# Substitutions in a minibinder against holo-[acyl-carrier-protein] synthase

The target was holo-[acyl-carrier-protein] synthase from Bifidobacterium scardovii.

Target sequence: MMHGLGHDVVDLAAFASQLTEPGSRMRGLFSPRELRQAVARAAQKNDGEAVHLAAKWAGKEAVLKAWCEALSLAGYELPYTIDDFPWSQVEILDDSHGVPRVVLVSDAQRRFSESMVPLRRSGPASSPRFQWHLSLSHDGPVASAVAVLSSE

Starting binder sequence: SSYSDYYANAFFSSSSSDTEFMKNLADSLASFGKRLRKVARDESDAELIKKFIKQLEDKLKALEKGPDSKFAKAEKKTLKAIIKVLKEVLKQ

Co-folded model of the target and the binder:
């Protein structure tokens, strides 16, 4: 069963410019694992880390939009305000085959699990697993993501 | 500094970046489409996909009316590719 879809497209030139501005706090949107992976992927692909961070950022935005849609369709609101959303706790991490995965940690993991309780129909004996499906790419001047939240 | 300039240009060059670019886009969308076919099972899932396609088509229309920048061209291409995969899922 599908619960929500989200997408995002990031301007790579604009993202890279903002990332390198003096006093930029954009690196704080990412976890230490995400920052290390972006550096490693940049070295492996012989390109810049900004491209890989932009793709992860598109992934985070797509995940947020899919989460918001799932709650909205069920008559609920996201358990965060825009200003207090914990972006670094919504991790977008590539596995060893380059497949992107969504990993929620800490407060984001807890609040996500709590927010999904009303979306579980009424079968407590067979609780559905909620799963993220994510497509990431960077294509010329853009990074893009599509996210789907599903169960069962 | 001139090596730096070559490296920056190689980021979007026609040789290796074009090949990786086309492969990454195709692989991500193909894999995503396969996963979506497994989870999109009933009429409510199909209606959600149709709603999402409409949102992307509306964004495409807005982009067609705006400036035709390098970013706008690439964004339109990306949205068209996503819409194509979603429509193929609905045909299953």
């Amino acid at each position: 069963m599908m619960h929500g879809l989200g997408h995002d497209v990031v301007d790579l030139a604009a993202f890279a410019s903002q990332l390198t501005e003096p006093g930029s706090r954009m690196r704080g949107l990412f976890s230490p694992r995400e920052l290390r992976q972006a550096v490693a992927r940049a070295a492996q692909k012989n390109d810049g880390e900004a491209v890989h961070l932009a793709a992860k950022w598109a992934g985070k935005e797509a995940v947020l939009k899919a989460w918001c849609e799932a709650l909205s369709l069920a008559g609920y609101e996201l358990p965060y305000t825009i200003d207090d959303f914990p972006w670094s706790q919504v991790e977008i991490l590539d596995d060893s085959h380059g497949v992107p995965r969504v990993v929620l940690v800490s407060d984001a993991q807890r609040r996500f699990s709590e927010s999904m309780v009303p979306l579980r129909r009424s079968g407590p004996a067979s609780s559905p697993r909620f799963q993220w499906h994510l497509s990431l790419s960077h294509d010329g001047p853009v990074a893009s993501a599509v996210a789907v939240l599903s169960s069962e | 500094s001139s090596y730096s300039d070559y490296y920056a240009n190689a980021f979007f060059s026609s040789s290796s970046s074009d090949t990786e670019f086309m492969k990454n886009l195709a692989d991500s969308l193909a894999s995503f489409g396969k996963r979506l076919r497994k989870v999109a099972r009933d009429e409510s899932d199909a209606e959600l996909i149709k709603k999402f396609i409409k949102q992307l088509e509306d964004k495409l229309k807005a982009l067609e009316k705006g400036p035709d920048s390098k970013f706008a061209k690439a964004e339109k291409k990306t949205l068209k590719a996503i819409i194509k995969v979603l429509k193929e899922v609905l045909k299953q």

All structures were predicted, and every binding outcome was computed from them rather than measured.

(1) If N24V and F71G were made in the binder, it was predicted to bind worse, so the starting design remained the incumbent. F71 had rested against target V9, V10, D11 and V142, whereas G71 only grazed target P141 and V142. V24 brushed target D139, and the pose shifted. Losing the ring from a valine-rich patch was the likelier cause.

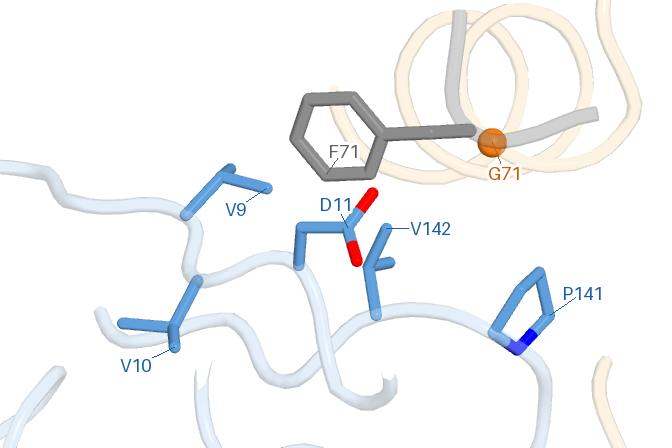
F71G near target V9, V10, D11 and V142, with the old side chain gray, the new one orange and target residues blue. Throughout, dashed lines are the polar contacts of just the one model drawn; some don't hold up in repeat predictions, and the text doesn't count them.

(2) Our model estimated that K65A, A74H and E75Y boosted binding, and this candidate became the incumbent. H74 kept alanine's contacts with target P141 and V142, Y75 kept glutamate's with target V9, and position 65 stayed off the interface. Rings may have covered this nonpolar surface better, although no substitution was isolated. The gain came despite binder E20 approaching the like-charged target D139.

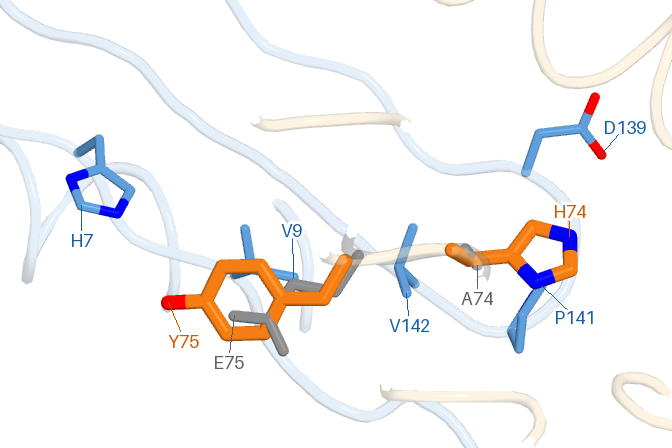
A74H and E75Y with target H7, V9, D139, P141 and V142.

(3) When it came to S4H, L36G and T78I, predicted binding got far worse. G36 lost the leucine's packing against target M2 and V148, H4 lost a faint contact with target T20, and I78 settled against target S144. The binder shifted, losing hydrogen bonds to target D139 and S135. A gap left by the leucine plausibly contributed.

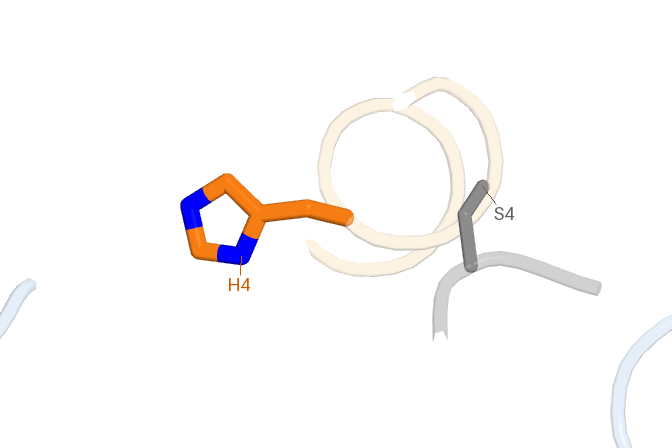
S4H, with the old binder laid onto the new pose and no target residue near enough to draw.

(4) Modelled binding with S4K and E47S held about level, and the incumbent was retained. S4 had only skimmed target T20, and K4, E47 and S47 made no lasting contact, which suggested that both positions were peripheral.

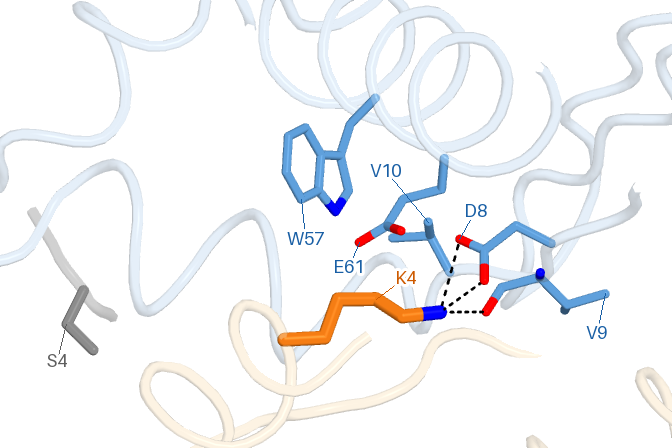
S4K with target D8, V9, V10, W57 and E61, the old binder laid onto the new pose.

(5) Y7F and F71Y were predicted to make a tighter binder than the incumbent, and both were carried forward. Y71 preserved the packing against target V9, V10, D11 and V142 and added a hydrogen bond to the V9 backbone. F7 lost the tyrosine's contact with target A50. Elsewhere, binder Y75 reached target H7, binder E20 drew away from target D139, and binder S28 lost its hydrogen bonds. The new bond at position 71 was a plausible but unisolated source of the gain.

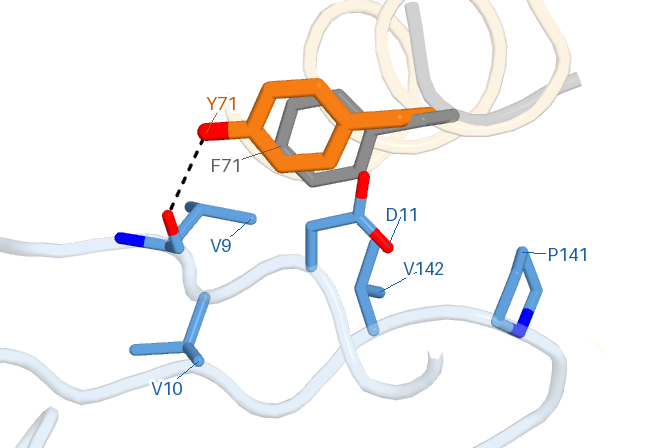
F71Y with target V9, V10, D11, P141 and V142.

(6) Computed scoring placed N9A, F21G and I82Q far below the incumbent. G21 gave up the ring's contacts with target D139 and V142, while Q82 put a polar amide against the nonpolar target V146. Position 9 had no steady partner. The pose moved and binder Y71 lost its hydrogen bond; either hydrophobic loss could have been responsible.

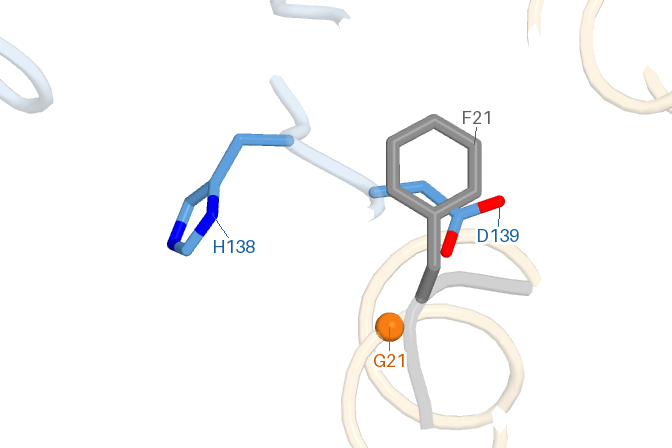
F21G with target H138 and D139, the old binder laid onto the new pose.

(7) If D45V, L48I and T78R were made, the binder was expected to bind far worse. D45 had packed against target M1 and M2 and hydrogen-bonded to the M2 backbone, L48 had met target M2, H3 and L5, and T78 had met target V9. The candidate could not be placed reliably, so its contacts could not show which disruption mattered.

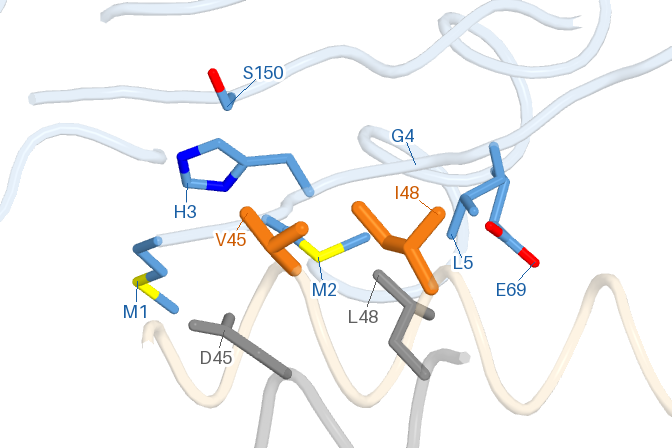
L48I and D45V with target M1, M2, H3 and L5, the variant laid onto the earlier pose.

(8) Our model estimated that L29M, V39F and L56F greatly diminished binding. F39 added contacts with target V148 and S150, F56 added target L5, and M29 remained marginal. However, binder F32, L36 and L48 lost contact with target H133, V148 and L5, respectively. The larger rings may have displaced neighbours that already fitted well.

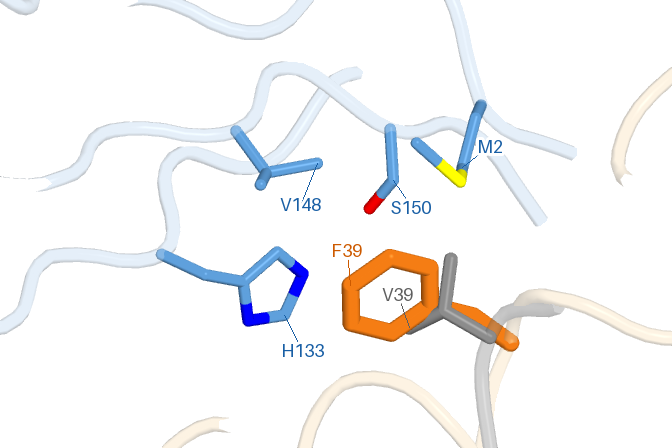
V39F with target M2, H133, V148 and S150.

(9) As for S28E and A40M, predicted binding got better, and the candidate became the incumbent. S28 had lain loosely beside target S135, L136 and S137, whereas E28 hydrogen-bonded to S135. M40, like the alanine, only brushed target M2. Glutamate's longer reach offered the simplest explanation, though the substitutions were not tested separately.

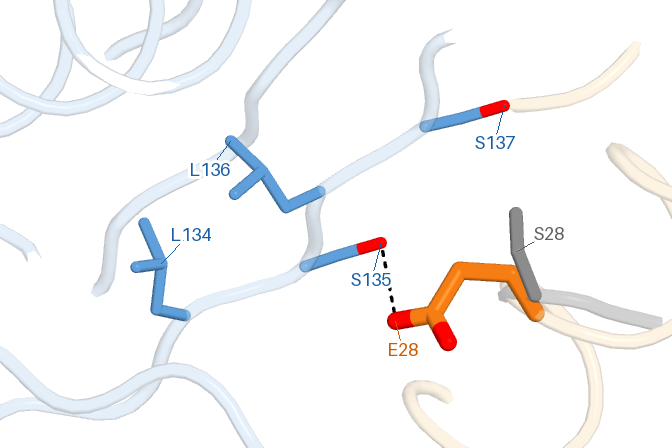
S28E with target L134, S135, L136 and S137.

(10) Predicted binding with E28S and I82Q worsened sharply. The reversion removed the hydrogen bond to target S135, and Q82 again set an amide against target V146. Binder V39 also lost its packing, and binder Y71 no longer packed against target V9. Both candidates so far containing I82Q had fared very poorly, suggesting that position 82 needed a nonpolar side chain.

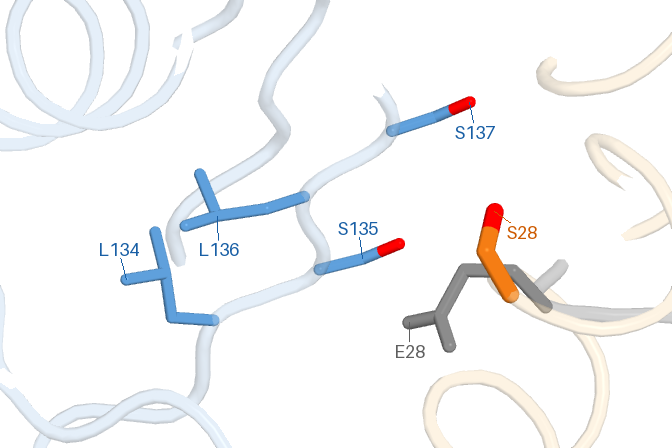
E28S with target L134, S135, L136 and S137.

(11) S31N, V39I and M40K were predicted to make a far looser binder than the incumbent. V39 had packed against target M2 and H133, M40 had grazed target M2, and S31 had lacked a stable contact. No dependable pose emerged, so the contacts left the decline unexplained.

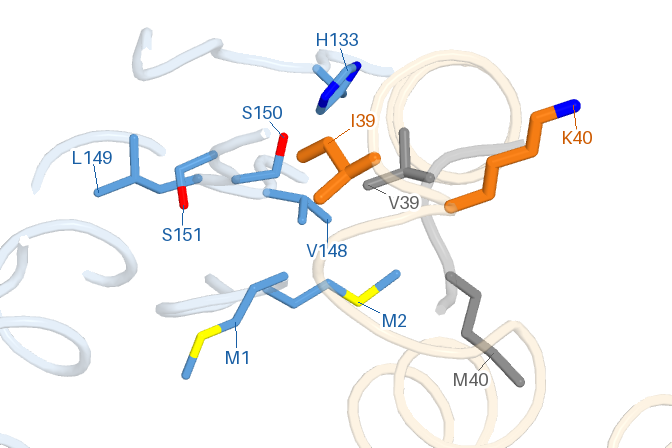
V39I and M40K with target M2, H133, V148 and S150, the variant laid onto the earlier pose.

(12) Computed scoring placed T19S and V39I about level with the incumbent, which was kept. I39 met target M2 and H133 just as valine had, and position 19 remained out of contact. The extra carbon appeared tolerable, pointing to S31N or M40K as the likelier liability in the previous candidate.

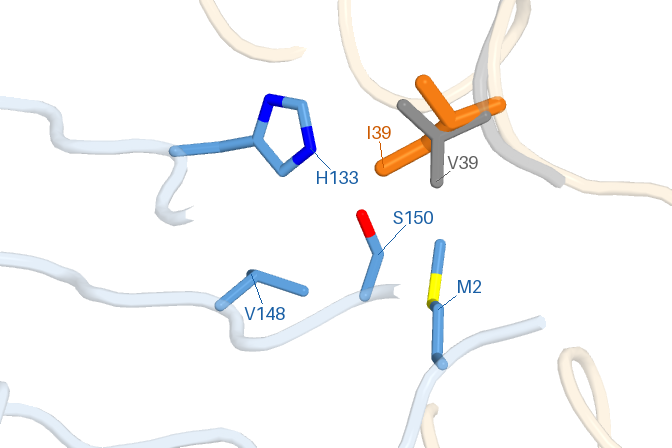
V39I with target M2, H133, V148 and S150.

(13) If S14V, F32Q and L48F were made, the binder was predicted to bind far worse. F32 had covered target H133, L134, S135 and V146, L48 had lain against target M2, H3 and L5, and S14 had no steady partner. Glutamine may have sacrificed broad aromatic packing, and F48 may have been too bulky, but the pose was too uncertain to tell.

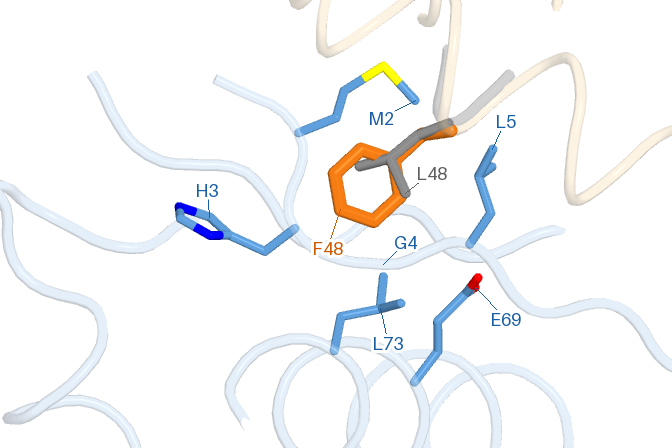
L48F with target M2, H3, G4, L5, E69 and L73.

(14) Our model estimated that V39I and K51R did not appreciably change binding, and neither was adopted. I39 again preserved valine's contacts. K51 had lightly touched target E69 and L73, whereas R51 formed a salt bridge with E69. That bridge brought no evident benefit, perhaps because pairing the charges only repaid the cost of removing their water.

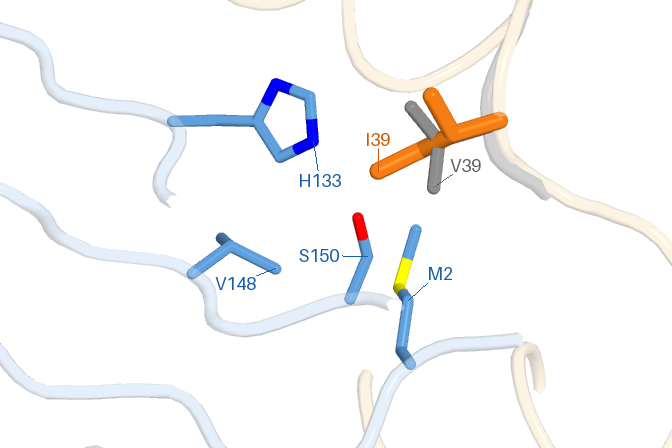
V39I beside target M2, H133, V148 and S150.

(15) When it came to F7Y, N9A and F21G, predicted binding got worse, and the incumbent stood. Y7 exchanged packing against target A16 for glancing contacts with target W57 and E61, and position 9 stayed unengaged. G21 lost the ring's contacts with target D139, G140 and V142. The pose shifted, and binder N24 lost its hydrogen bond to target D139. Together with candidate 6, this suggested that F21 helped anchor the binder at that target loop.

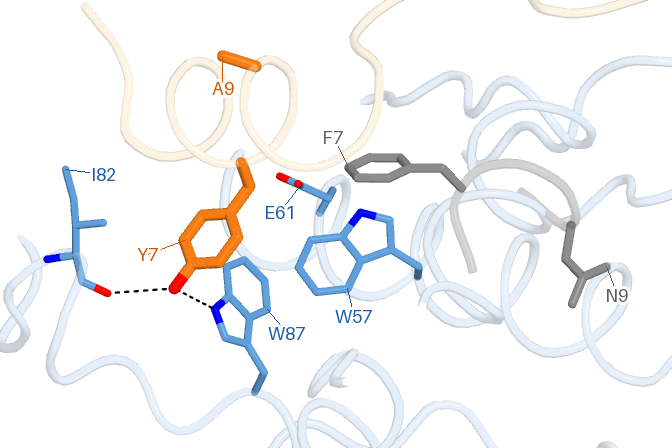
F7Y and N9A with target W57, E61, I82 and W87, the old binder laid onto the new pose.

The best design overall was candidate 9, which carried Y7F, S28E, A40M, K65A, F71Y, A74H and E75Y. It was predicted to bind far better than the starting design, with a confidently modelled interface.

Final binder sequence: SSYSDYFANAFFSSSSSDTEFMKNLADELASFGKRLRKVMRDESDAELIKKFIKQLEDKLKALEAGPDSKYAKHYKKTLKAIIKVLKEVLKQ

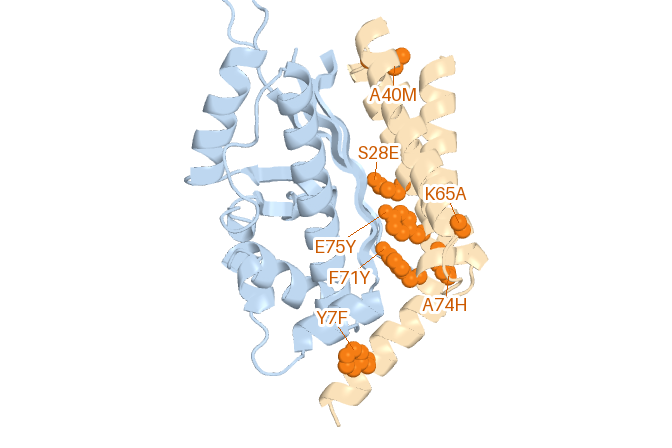
The final complex, with the target pale blue, the binder pale orange and side chains that differ from the start as orange spheres.

The predictions favored a largely hydrophobic helical face laid across the target's strands. Aromatic binder residues carried much of it: F21 at the target D139 loop, F32 over target H133 to S135, F52 over target L5 to H7, and Y71, H74 and Y75 around target V9, P141 and V142. Aliphatic side chains suited binder positions 36, 48, 56 and 82, and position 39 accepted valine or isoleucine. Hydrogen bonds supplemented this packing, from binder N24, E28 and Y75 to target D139, S135 and H7, and from binder R35, D45 and Y71 to the target backbone at L134, M2 and V9.

Because substitutions came in groups, individual liabilities were inferred. The predictions disfavored glycine at binder positions 21, 36 and 71, glutamine at 32 and 82, and phenylalanine at 39, 48 and 56. They favored keeping the existing packing while adding rings near the target's valine-rich patch and polar groups able to reach a hydrogen-bonding partner.